# Side-chain swaps in a minibinder against YabA

The target is the initiation-control protein YabA from Bacillota: MGQFTQAISEIEDHLGRLLDEIKSLRQYVQYLEEENIKLKRQICAVSEADTERVQKNAAKIQKEAHENLERLYLEGFHVCHLYFGEQLDGPCLFCTAFLKKD

The starting design is an 81-residue minibinder: SLSPREQAHEEMLIYLTAKIIRIIQEIIKLRRKLFLLESSKRHERSEEKEREKERQIRETKREIRMRMRDLIEAIIELKMQ

Computed backbone of the complex, before any changes:
């Protein structure tokens, strides 16, 4: 009689501790899920800022290279694929078509 | 010092490389926009606002396809140098 009552009581204590552990795990999982969402949003915001910086720098570099190609054409050299780097004999439609593109 | 041909070649490489970088950054921006639109649509309760987000999603996907085409063309131009 006393042995069975004691055993049931011990099982109840173990189940209580297991339930507490499960509750703690559930709370921790919820915390990780919330943190994961927050981190993803932060990464997205940082990535957007980096993208804008790279875009702006590339646009500046492209514009400067385009201007340098314009100067070479004005100095009398082809910048088109057909006669690239050769000396001009007058206006070139292929060069001017390329230089008009952005 | 570089010859005019060498200068033109160098500047063309810089120009095309910068152009490719800009196209890649635009694609990244569009993919980010698409992710935010799809996330926002998932939480939308208004049928009218949901349909508007669906339209924006379709247009954004179309823009990505066009930029991918522009990227391929720019890479081909660079390889021809």
């Amino acid at each position: 009689m006393g042995q069975f009552t004691q055993a049931i009581s011990e099982i109840e204590d173990h189940l209580g501790r297991l339930l507490d552990e499960i509750k703690s795990l559930r709370q921790y999982v919820q915390y990780l899920e919330e943190e994961n969402i927050k981190l993803k949003r932060q990464i997205c915001a940082v990535s957007e800022a980096d993208t804008e910086r790279v875009q702006k720098n590339a646009a500046k570099i492209q514009k400067e290279a385009h201007e340098n190609l314009e100067r070479l054409y004005l100095e009398g050299f082809h910048v088109c694929h057909l006669y690239f780097g050769e000396q001009l004999d007058g206006p070139c439609l292929f060069c001017t078509a390329f230089l008009k593109k952005d | 010092s570089l010859s005019p041909r060498e200068q033109a070649h160098e500047e063309m490489l810089i120009y095309l490389t910068a152009k490719i970088i800009r196209i890649i950054q635009e694609i990244i921006k569009l993919r980010r926009k698409l992710f935010l639109l799809e996330s926002s649509k998932r939480h939308e309760r208004s049928e009218e606002k949901e349909r508007e987000k669906e339209r924006q999603i379709r247009e954004t996907k179309r823009e990505i396809r066009m930029r991918m085409r522009d990227l391929i063309e720019a890479i081909i131009e660079l390889k021809m140098q």

All structures and binding outcomes here are computed rather than measured.

The binder's first helix makes nearly all the contacts. Near its beginning, binder A8, H9, M12 and Y15 meet a largely hydrophobic patch that includes target L69, F84 and F98. Further along, binder A18, I21, R22, Q25 and R32 follow a helical stretch of the target from Q62 back to S47. Each mutant is made from, and compared with, the best design so far, called the parent.

## 1. E11M

Compared with the parent, the binder carrying E11M shows a loss of predicted affinity. Binder E11, in the first helix, hydrogen-bonds to target N68 and rests against N68 and L69. The mutant cannot be placed reliably on the target, perhaps because methionine lacks the polar tip that N68 pairs with. The swap is dropped.

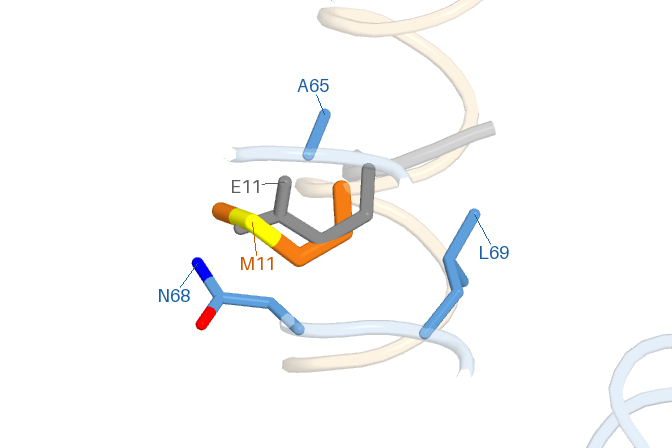
E11M, with the old side chain in gray, the new one in orange, and target A65, N68 and L69 in blue. Here and below, any dashes link polar atoms that lie close in one sampled model; the text counts only contacts that most of the models share.

## 2. K79A

With K79A, affinity is expected to stay put. Position 79 lies in the binder's second helix, where neither lysine nor alanine keeps a hold on the target. A contact appears between binder F35 and target K40 without evident benefit, and the parent stays.

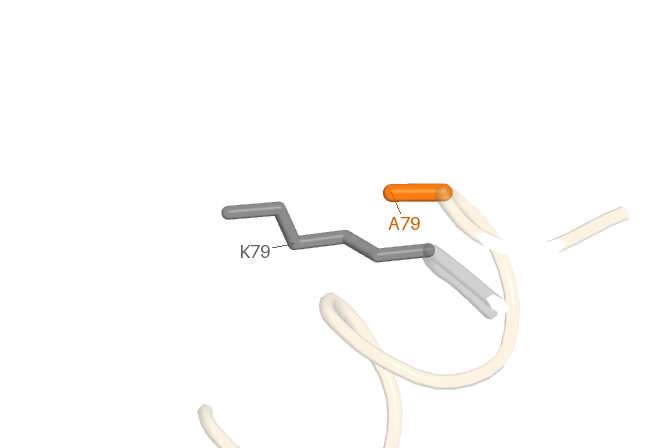
K79A, with no target residue near enough to draw.

## 3. R22S

R22S weakens predicted binding. Midway along the first helix, binder R22 lies across target Q55, A58 and A59 and hydrogen-bonds to Q62. With serine, the complex has no dependable arrangement. So short a side chain probably cannot cover this surface, and R22 is kept.

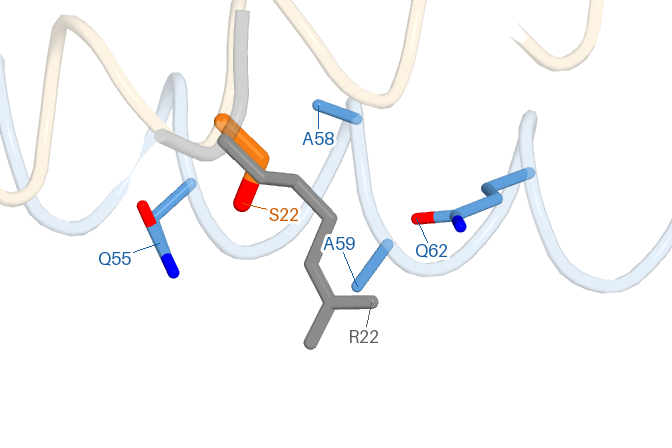
R22S laid onto the parent's pose, beside target Q55, A58, A59 and Q62.

## 4. E11Q

In the presence of E11Q, modelled binding appears enhanced. Glutamine keeps the hydrogen bond to target N68 and the packing against N68 and L69, so the contacts alone do not explain the gain. A neutral amide may cost less to bury than a charge, while offering the polarity that methionine lacks. This mutant becomes the parent.

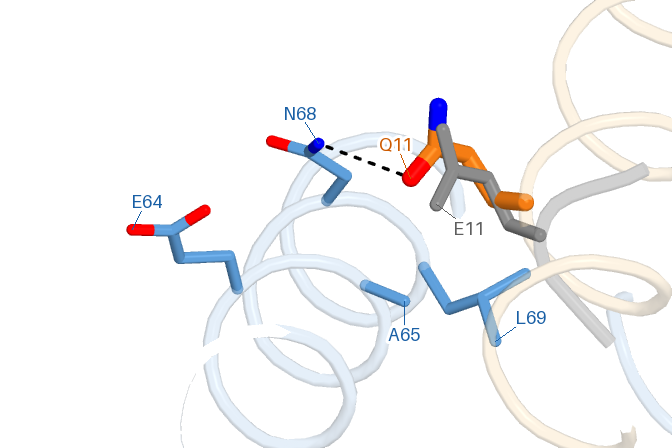
E11Q beside target E64, A65, N68 and L69.

## 5. M12F

Relative to its parent, the M12F mutant loses predicted affinity. Binder M12 fits among target L69, F84 and F98, whereas phenylalanine reaches only the last two. Binder Y15 gains a hydrogen bond to target Q62, but binder R5 and A8 both lose contact with target F84. The rigid ring seems to disturb a site that flexible methionine fits, so M12 stays.

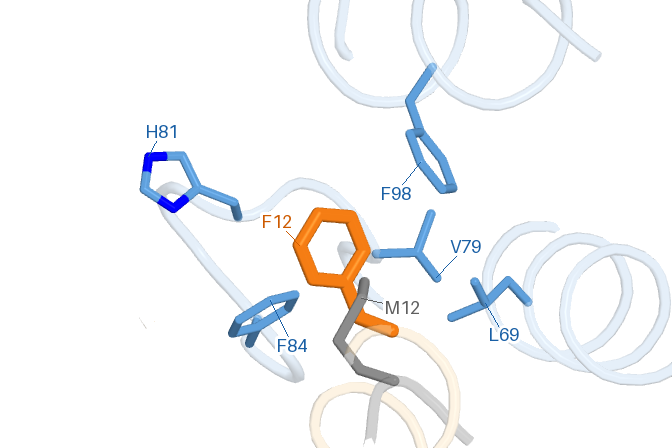
M12F among target L69, V79, H81, F84 and F98.

## 6. Y15R

With Y15R, affinity is expected to fall sharply. Binder Y15 lies against target Q62, H66 and F98, and the mutant has no convincing placement on the target. Arginine probably makes a poor substitute because it removes an aromatic ring and brings charge to a partly hydrophobic surface. The parent keeps Y15.

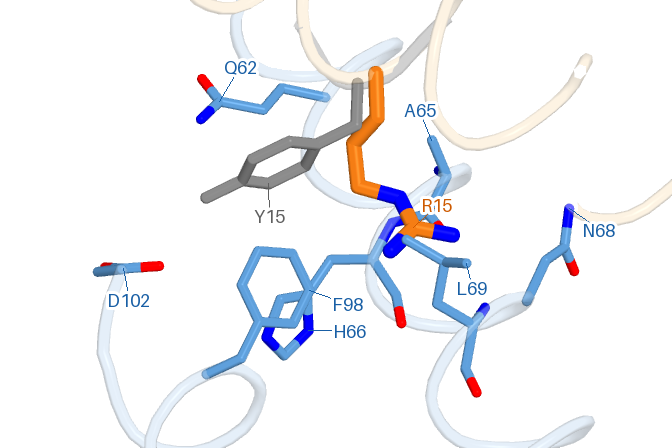
Y15R laid onto the parent's pose, with nearby target residues including Q62, H66 and F98.

## 7. S40E

S40E improves predicted binding. Binder S40, late in the first helix, has no lasting target contact, but the longer, negative glutamate forms a salt bridge with target R41. One turn away, binder L36 now settles against target R41 and C44, suggesting that this end of the helix is better anchored. The swap is carried forward.

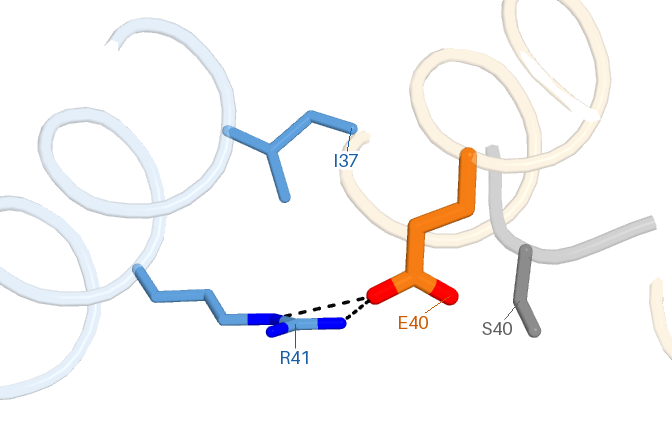
S40E beside target I37 and R41.

## 8. A8F

With A8F in place, modelled binding appears unaffected. Binder A8 touches target F84, and phenylalanine reaches target V79 as well, while binder Q81 picks up a hydrogen bond to target H81. However, binder M12 loses its packing on target L69 and F84. The gains and losses may cancel, and A8 stays.

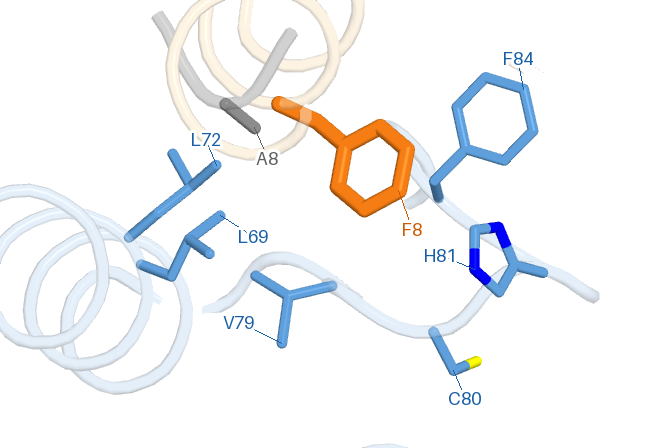
A8F among target L69, L72, V79, C80, H81 and F84.

## 9. R45N

The binder carrying R45N shows no real change in predicted affinity from the parent. Binder R45, in the loop after the first helix, only grazes target Q30, and asparagine finds no regular partner. A salt bridge forms between binder R32 and target E48 without a clear advantage, so the swap is set aside.

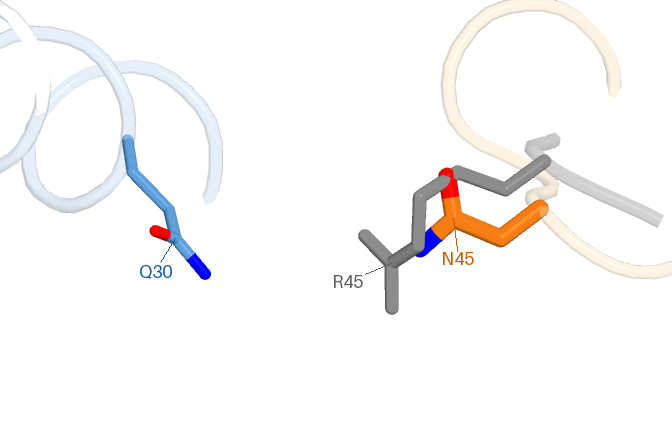
R45N near target Q30.

## 10. H43I

With H43I, affinity is expected to increase. At the end of the binder's first helix, both side chains pack against target E33 and I37. Isoleucine may better match the nonpolar surface of I37 and the carbon stem of E33. Binder R32 also gains a salt bridge with target E48, though the same bridge brings no benefit with R45N. This mutant is the new parent.

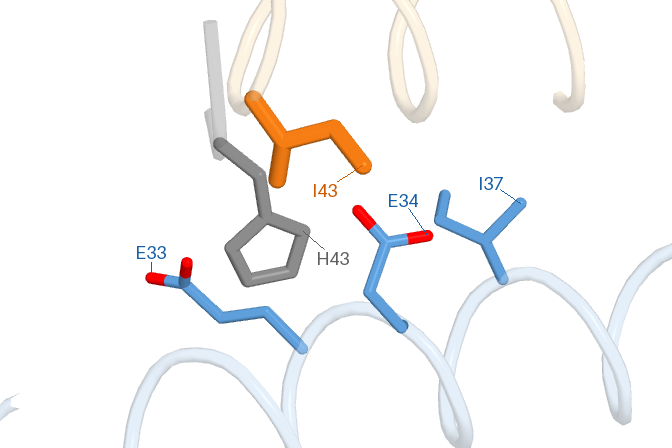
H43I beside target E33, E34 and I37.

## 11. Q25M

Q25M has no appreciable effect on predicted binding. Methionine covers target T51, V54 and Q55 just as binder Q25 does, although binder R22 slips off target Q55. Similar length may matter more than polarity here. The parent keeps Q25.

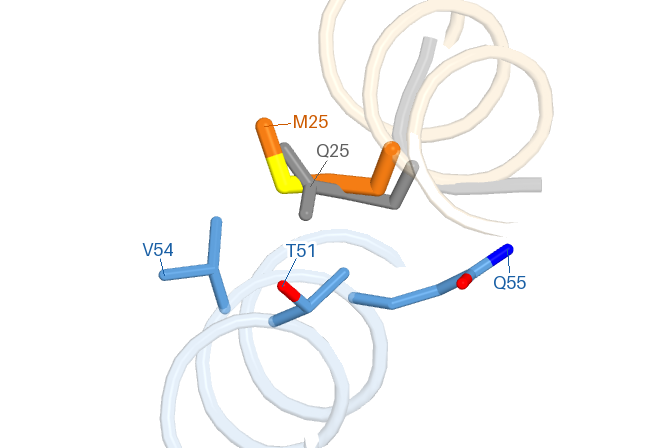
Q25M against target T51, V54 and Q55.

## 12. I43V

In the presence of I43V, computed binding appears unchanged. Valine is one carbon smaller than binder I43 but still meets target E33 and I37, which suggests that either branched, nonpolar side chain is enough. I43 stays.

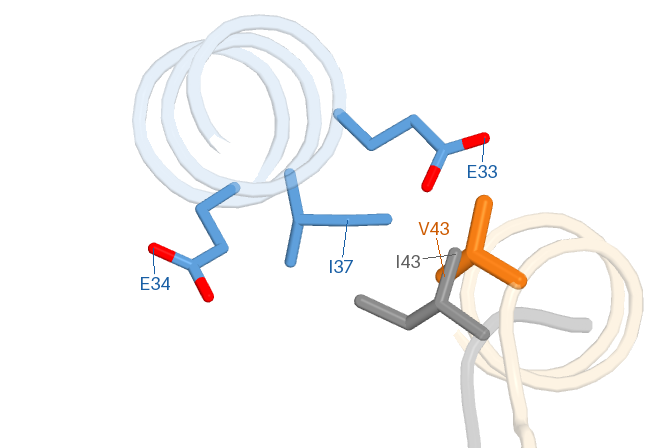
I43V beside target E33, E34 and I37.

## 13. K29L

Against the parent, the K29L mutant shows lower predicted affinity. In this parent, binder K29 only brushes target E48. Leucine instead leans on target T51, and neighbouring binder R32 loses both its packing and its salt bridge with target E48. That disturbance plausibly outweighs the new contact, and the swap is dropped.

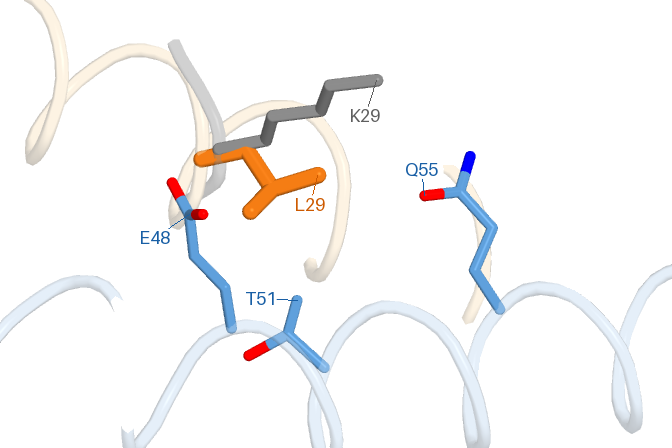
K29L near target E48, T51 and Q55.

## 14. R45E

With R45E, predicted affinity holds about steady. Like arginine, glutamate in this binder loop scarcely reaches target Q30. Positive, neutral and negative side chains all fare alike, as one might expect at the rim of an interface. The parent is unchanged.

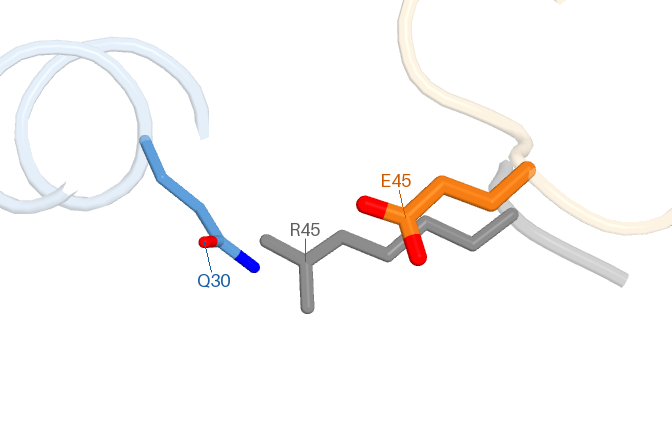
R45E near target Q30.

## 15. L36N

L36N greatly weakens predicted binding. Binder L36 nestles against target K40, R41 and C44, whereas asparagine keeps none of these contacts. The hydrogen bond from binder S39 to target K40 goes too, as does the salt bridge from binder E40 to target R41. Binder R42 no longer sits near the like charge of target K40, but that does not compensate. Lysine and arginine have long nonpolar stems, and leucine packed against them probably holds this whole segment in place. L36 is kept.

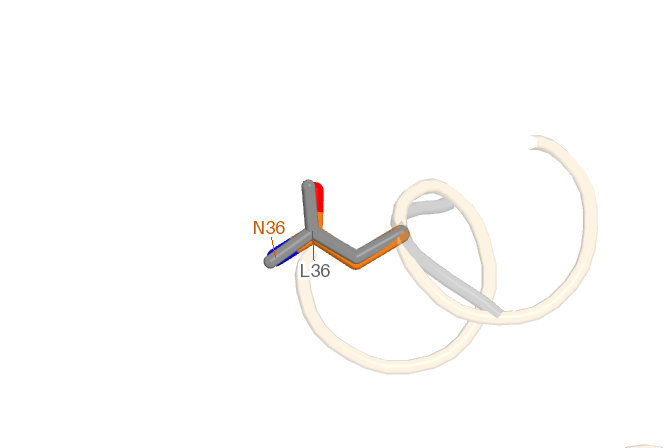
L36N with the parent laid onto the mutant's pose, and no target residue near enough to draw.

## 16. R22L

With R22L in place, modelled binding appears unaffected. Leucine retains the packing of binder R22 on target Q55, A58 and A59 but gives up the hydrogen bond to Q62, and binder A18 loses touch with target I61. Set beside R22S, this suggests that bulk matters more than the bond or the charge. The parent stays.

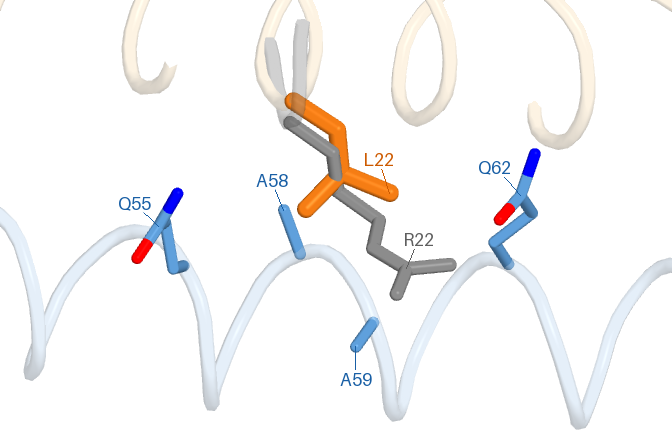
R22L against target Q55, A58, A59 and Q62.

## 17. R22I

Compared with the parent, the binder carrying R22I shows about the same predicted affinity. Isoleucine packs against target A58, A59 and Q62, without arginine's hydrogen bond or its contact with Q55. Binder K29 gains a hydrogen bond to target Q55, while binder A18 leaves target I61. Nonpolar bulk again seems sufficient, but with no gain R22 stays.

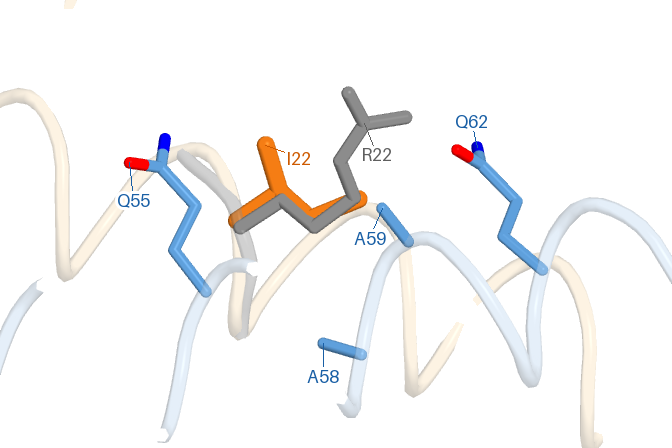
R22I against target Q55, A58, A59 and Q62.

## What YabA wants from a binder

The best design carries E11Q, S40E and H43I and is predicted to bind far better than the start: SLSPREQAHEQMLIYLTAKIIRIIQEIIKLRRKLFLLESEKRIERSEEKEREKERQIRETKREIRMRMRDLIEAIIELKMQ

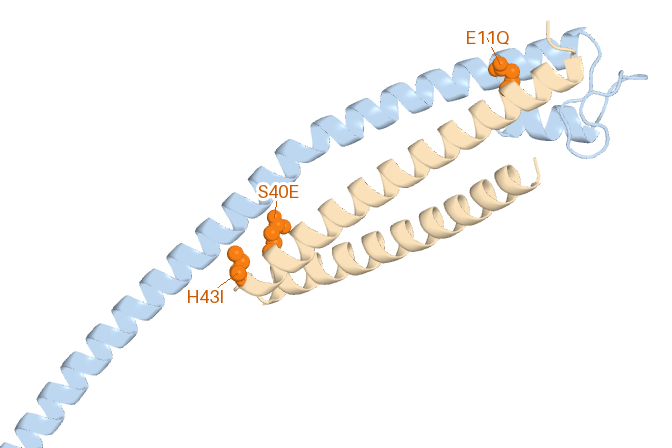
The final complex, with the target in pale blue, the binder in pale orange, and the side chains from E11Q, S40E and H43I as orange spheres.

The predictions favor a long binder helix held at both ends. Near its beginning, they favor a neutral, polar glutamine at binder position 11 for target N68, flexible methionine at 12 among target L69, F84 and F98, and aromatic tyrosine at 15 against target H66 and F98. In the middle, binder position 22 seems to need enough bulk to cover target A58 and A59, which arginine, leucine and isoleucine all supply.

At the far end, they favor leucine at binder position 36 against target K40, R41 and C44, glutamate at 40 to pair with target R41, and isoleucine or valine at 43 beside target I37. Binder positions 8, 25, 45 and 79 tolerate the swaps tried, without gain.

The binder swaps that the predictions most disfavor are arginine at 15 and asparagine at 36, both of which put a charged or polar group in place of a packing side chain. They also argue against methionine at 11, phenylalanine at 12, serine at 22 and leucine at 29.